Engineer: The target is a DUF2132 domain-containing protein from Pseudomonadota: MQADEPTATPHTLLAMPDSSAPAQRPQQARNPLHGLTLEAIVTQLADFYGWDDLGQRIPVRCFTHEPSVGSSLKFLRKTPWAREKVESLYLFMLRDQKRQDF

The starting nanobody, numbered sequentially, is: QLQLVETGGGLVKPGGSLRLSCVVSGFKISNYNMAWVRQAPGKELEWVSTIGTVLKRTYYEDSVRGRFTISTDNAKNTLYLQMSSLKPEDTAVYYCARAAPGRPRAPDLNAPWGQGTQVTVSS

Analyst: All structures and binding outcomes here are predictions from modelled interfaces, not measurements.

Engineer: The first trial makes p.Tyr32Arg, p.Pro101Gly and p.Arg103Gly in the binder. Tyr32 hydrogen-bonds to target Asp52, Pro101 touches target Asp53, and Arg103 salt-bridges target Asp96. Would this be expected to raise or lower binding?

Analyst: It is predicted to lower it sharply, so the start remains the reference. No reliable pose emerges, but two new glycines may make CDR3 too flexible.

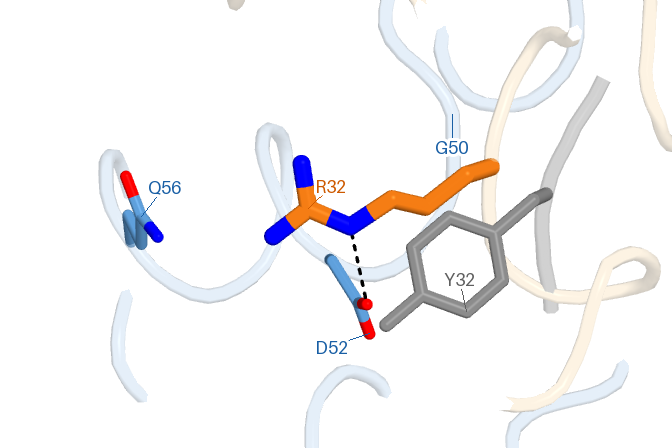
Binder p.Tyr32Arg near target Gly50, Asp52 and Gln56, with the old side chain gray, the new orange and the target blue. Each close-up shows one of several predicted models, with close polar atoms joined by dashes; the text follows the consensus of the predictions, so the two can differ.

Engineer: Binder Tyr32 bonds to target Asp52, and Pro104 rests against target Phe48. Might a variant with p.Tyr32His and p.Pro104Met be expected to bind more poorly?

Analyst: Yes, poorer binding is expected. His32 touches target Asp52 without the hydrogen bond, and Met104 only grazes target Asp47 and Phe48. Flexible methionine may fit the aromatic ring less well.

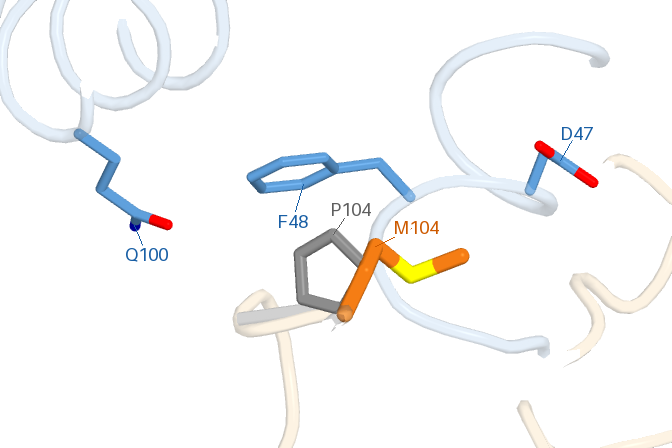
Binder p.Pro104Met near target Asp47, Phe48 and Gln100.

Engineer: Binder Ile29 has no steady contact, Val54 touches target Ala46 and Trp51, and Leu55 touches target Thr43 and Asp47. Predict how p.Ile29Leu, p.Val54Ala and p.Leu55Ser affect complex formation.

Analyst: It is predicted to be favoured, and this becomes the reference. Ala54 touches target Thr43, and Ser55 adds a side-chain hydrogen bond to target Asp47. Smaller residues may seat CDR2 better against that helix, though no substitution is isolated.

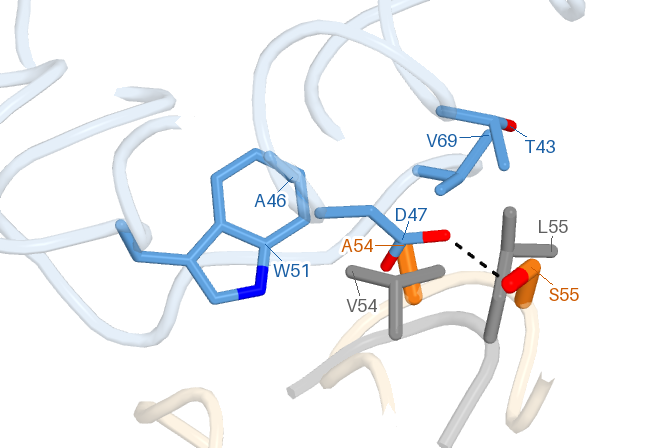
Binder p.Val54Ala and p.Leu55Ser near target Thr43, Asp47 and Trp51.

Engineer: Binder Ser55 bonds to target Asp47, Pro101 touches target Tyr49 and Asp53, and Gly102's backbone bonds to target Phe48 and Gln100. What do p.Ser55Tyr, p.Pro101Leu and p.Gly102Leu do to the interaction?

Analyst: They are predicted to loosen it greatly. The pose is uncertain, but bulky side chains may obstruct close backbone contact.

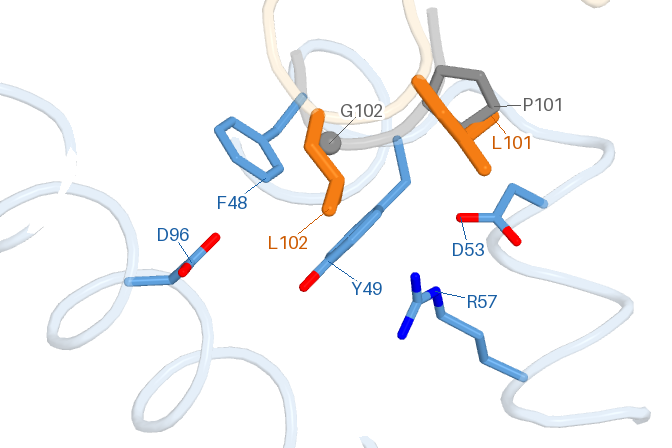
Binder p.Gly102Leu and p.Pro101Leu near target Phe48, Tyr49 and Asp53.

Engineer: Binder Tyr32 touches target Asp52, Ala54 touches target Thr43, and Ser55 bonds to target Asp47. Would p.Tyr32Arg, p.Ala54Val and p.Ser55Leu be expected to raise or lower binding relative to the reference?

Analyst: They are predicted to lower it greatly, although Arg32 salt-bridges target Asp52. Restoring the larger CDR2 residues may undo the earlier gain, and arginine may carry its own cost.

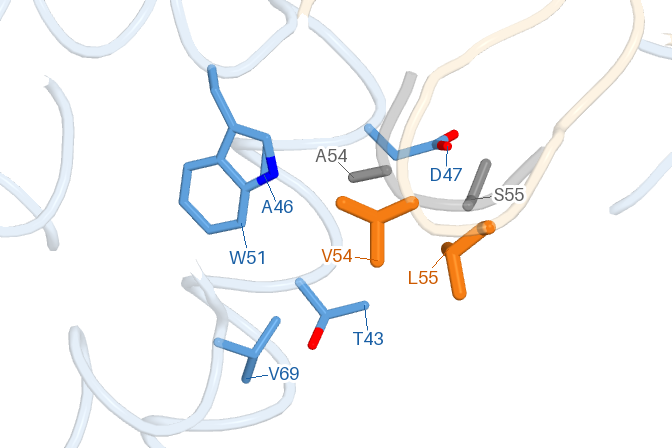
Binder p.Ala54Val and p.Ser55Leu near target Thr43, Asp47 and Trp51, with the old binder overlaid on the new pose.

Engineer: Binder Thr53 lies against target Ala46 and Trp51, and Ser55's hydroxyl bonds to target Asp47. Might a variant with p.Thr53Ala and p.Ser55Gly be expected to bind more poorly?

Analyst: No; it is predicted to bind better, and it becomes the reference. Both positions keep backbone bonds to target Asp47, Ala53 still touches target Trp51, and binder Lys56 reaches target Thr43. A compact turn apparently matters more than the hydroxyl.

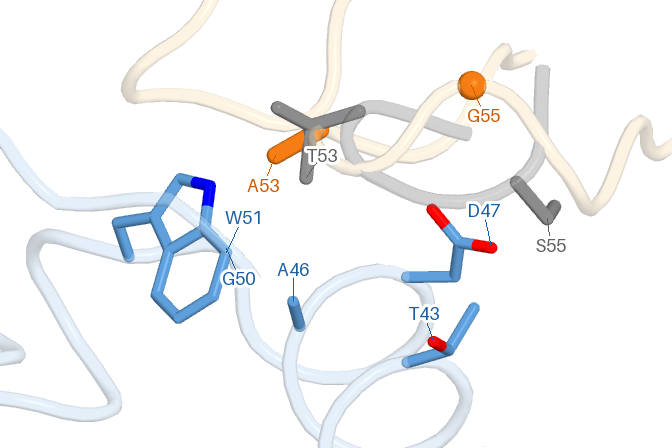
Binder p.Thr53Ala and p.Ser55Gly near target Ala46, Asp47 and Trp51.

Engineer: Binder Ala53 contacts target Asp47 and Trp51, while Arg103 now just brushes target Gln100. Predict complex formation with p.Ala53Leu and p.Arg103Tyr.

Analyst: It is predicted to be strongly disfavoured. Leucine may crowd the target helix, but no dependable pose shows this.

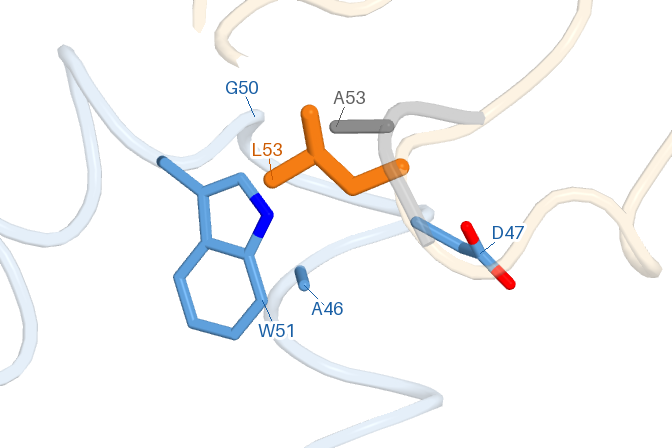
Binder p.Ala53Leu, overlaid on the earlier pose, near target Ala46, Asp47 and Trp51.

Engineer: Binder Ala53 touches target Trp51, and Lys56 touches target Thr43. Say what p.Ala53Ser and p.Lys56Gly do to the interaction.

Analyst: They are expected to loosen it. Both contacts disappear, though the backbone bonds to target Asp47 persist. Burying serine's hydroxyl may be costly, but the two effects cannot be separated.

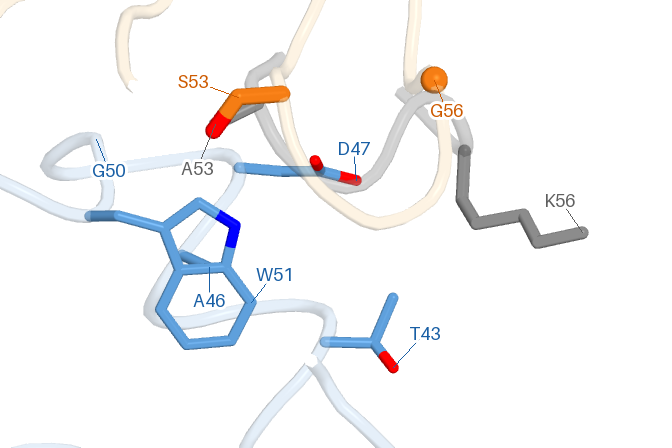
Binder p.Ala53Ser and p.Lys56Gly near target Thr43, Asp47 and Trp51.

Engineer: Binder Ala54 touches target Thr43, Pro104 touches target Phe48, and Arg105 salt-bridges target Asp101. Would p.Ala54Val, p.Pro104Arg and p.Arg105Gly be expected to raise or lower binding?

Analyst: Lower it, by the prediction. Val54 reaches further, to target Trp51 and Val69, but Arg104 shifts to target Phe102 and the salt bridge vanishes. The CDR3 losses may dominate, or valine's bulk may itself hurt.

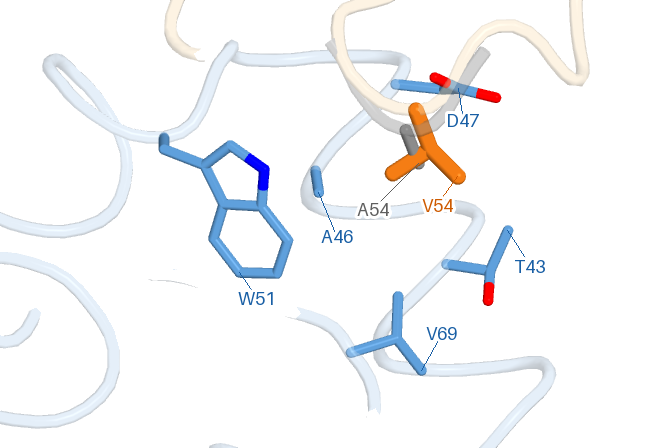
Binder p.Ala54Val near target Thr43, Trp51 and Val69.

Engineer: Binder Ala54 and Lys56 touch target Thr43, while Ala111 has no steady contact. Might a variant with p.Ala54Gly, p.Lys56Gly and p.Ala111Gly be expected to bind more poorly?

Analyst: No; it is expected to bind better, and it becomes the reference. Gly54 and Gly56 keep backbone bonds to target Asp47, while binder Ala53 and Gly102 gain them to target Trp51 and Phe48, respectively. Glycines may let the turn curl around the carboxylate. Since p.Lys56Gly also appears in a losing variant, it earns no individual credit.

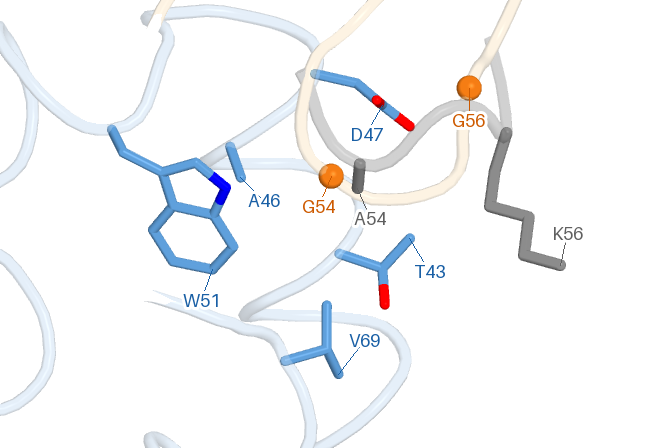
Binder p.Ala54Gly and p.Lys56Gly near target Thr43, Asp47 and Trp51.

Engineer: Binder Asn31 pairs backbones with target Trp51 and Asp52, Tyr32 touches that aspartate, and Ala53 bonds to target Asp47 and Trp51. Predict complex formation with p.Asn31Asp, p.Tyr32Arg and p.Ala53Thr.

Analyst: It is predicted to be heavily disfavoured. Thr53 adds hydrogen bonds, but Asp31 sits near target Asp52, which Arg32 touches without a salt bridge. Charge repulsion may contribute, as may binder Gly102 losing its bond to target Phe48.

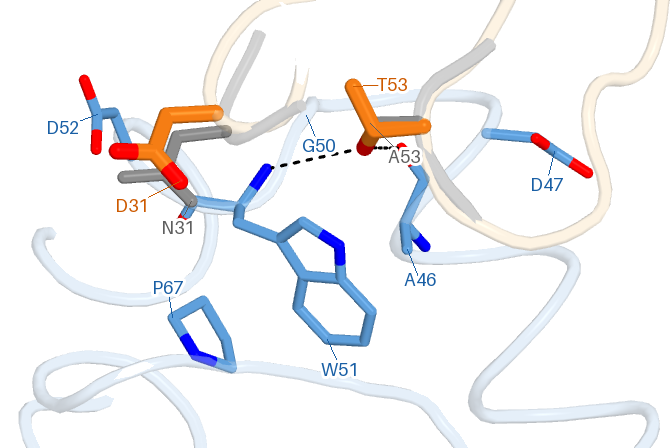
Binder p.Asn31Asp and p.Ala53Thr near target Ala46, Trp51 and Asp52.

Engineer: Binder Asn31 also touches target Pro67, Ala53 bonds to target Asp47 and Trp51, and Pro101 meets target Tyr49 and Asp53. What do p.Asn31Glu, p.Ala53Phe and p.Pro101His do to the interaction?

Analyst: They are expected to loosen it severely. No trustworthy pose results; phenylalanine may not fit, and glutamate may repel nearby target acids.

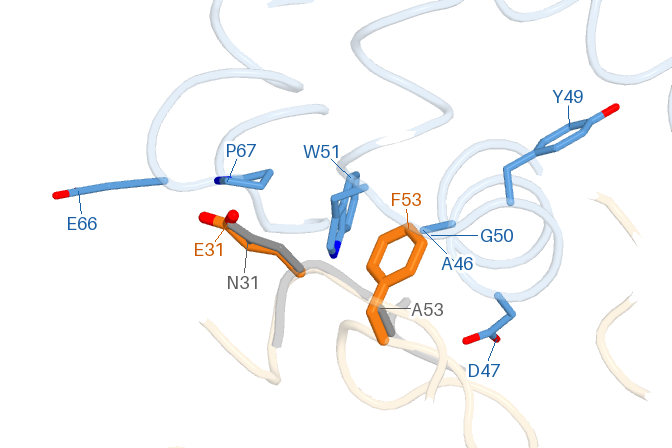
Binder p.Ala53Phe and p.Asn31Glu, overlaid on the earlier pose, near target Trp51, Glu66 and Pro67.

Engineer: Binder Tyr32 touches target Asp52, Gly54 bonds to target Asp47, and Gly102 to target Phe48 and Gln100. Would p.Tyr32Pro, p.Gly54Asn and p.Gly102Glu be expected to raise or lower binding?

Analyst: They are predicted to lower it steeply. The new contacts are unresolved. Proline could distort CDR1, and either glycine site may lack room for a larger residue.

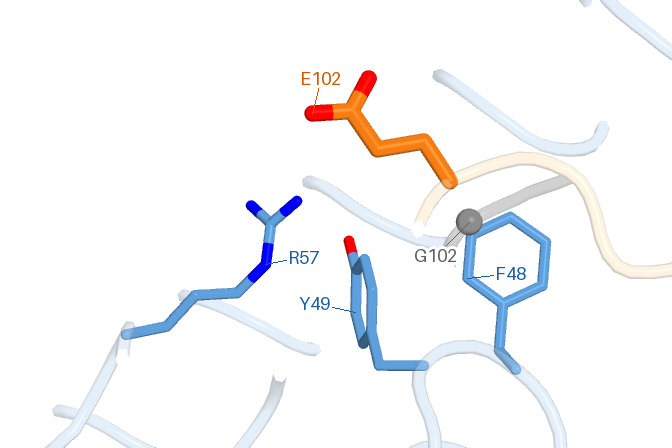
Binder p.Gly102Glu, overlaid on the earlier pose, near target Phe48, Tyr49 and Arg57.

Engineer: Binder Asn33 hydrogen-bonds to the backbone of target Asp47 and Phe48, and Gly102 also bonds to that phenylalanine. Might a variant with p.Asn33Leu and p.Gly102Val be expected to bind more poorly?

Analyst: Yes, far poorer binding is expected, with no convincing placement. Leucine cannot replace asparagine's side-chain hydrogen bonds, and valine may push CDR3 away.

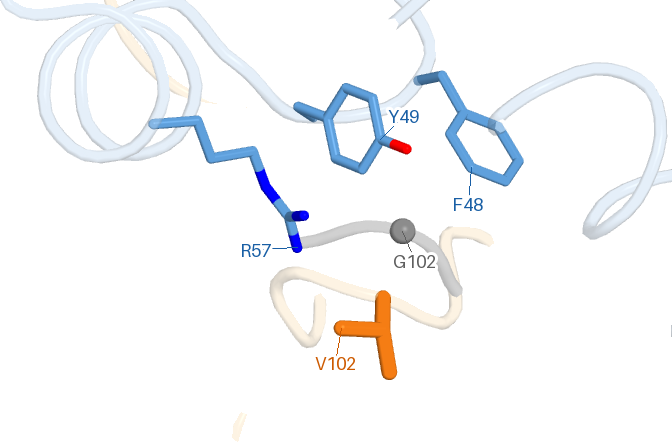
Binder p.Gly102Val, overlaid on the earlier pose, near target Phe48, Tyr49 and Arg57.

Engineer: Binder Gly52 skims target Asp47, Pro101 meets target Tyr49 and Asp53, and Arg105 pairs with target Asp101. Predict complex formation with p.Gly52Asn, p.Pro101Leu and p.Arg105His.

Analyst: It is predicted to be strongly disfavoured. The pose is unclear, but mostly neutral histidine probably forfeits the salt bridge, and losing proline may reshape CDR3.

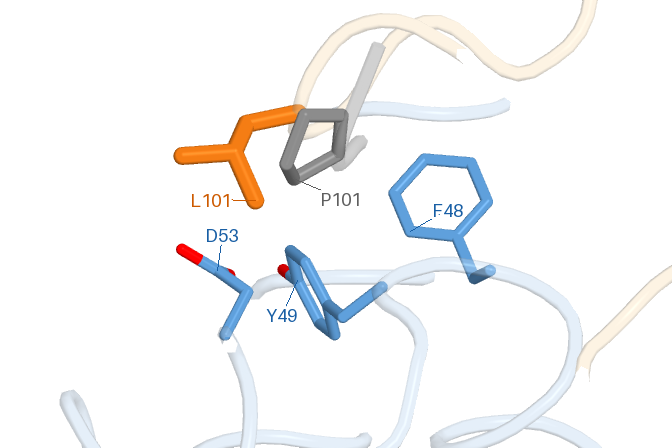
Binder p.Pro101Leu, overlaid on the earlier pose, near target Phe48, Tyr49 and Asp53.

Engineer: Binder Asn31 contacts target Trp51, Asp52 and Pro67, Ala53 bonds to target Asp47 and Trp51, and Gly55 to target Asp47. Say what p.Asn31Arg, p.Ala53Val and p.Gly55Glu do to the interaction.

Analyst: They are predicted to loosen it greatly. Arg31 loses the backbone bond to target Asp52, Val53 trades its bond to target Trp51 for packing, and Glu55 approaches target Asp47. Lost bonds and charge repulsion plausibly combine.

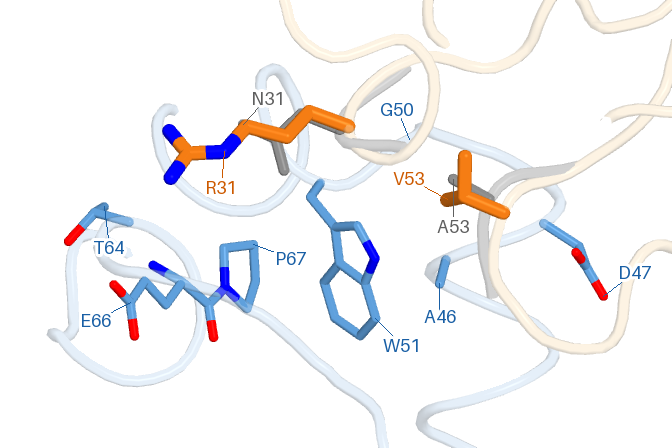
Binder p.Asn31Arg and p.Ala53Val near target Asp47, Trp51 and Pro67.

Engineer: Which design is best overall?

Analyst: The tenth trial's, predicted to bind far better than the start, with a confidently modelled interface. It carries p.Ile29Leu, p.Thr53Ala, p.Val54Gly, p.Leu55Gly, p.Lys56Gly and p.Ala111Gly: QLQLVETGGGLVKPGGSLRLSCVVSGFKLSNYNMAWVRQAPGKELEWVSTIGAGGGRTYYEDSVRGRFTISTDNAKNTLYLQMSSLKPEDTAVYYCARAAPGRPRAPDLNGPWGQGTQVTVSS

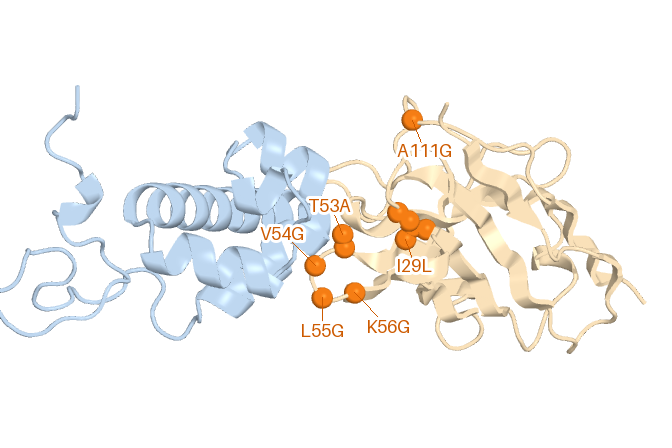
The final complex, target pale blue and binder pale orange, with side chains that differ from the start as orange spheres.

Engineer: What does this target want from a binder?

Analyst: The predictions favour close backbone contact. In CDR2, that means alanine at 53 and glycines at 54 to 56, all hydrogen-bonding to target Asp47. In CDR1, they favour neutral Asn31 beside target Trp51 and Asp52, aromatic Tyr32 against that aspartate, and Asn33's amide on the backbone of target Asp47 and Phe48. In CDR3, they favour Gly102 bonding to target Phe48, rigid Pro101 and Pro104 against target Tyr49 and Phe48, and positive Arg105 opposite target Asp101.

They disfavour bulk at binder positions 53 to 55 and 102, acids at 31 or 55, and replacing Tyr32 or either proline. Because every trial combines substitutions, these single-position preferences remain inferences.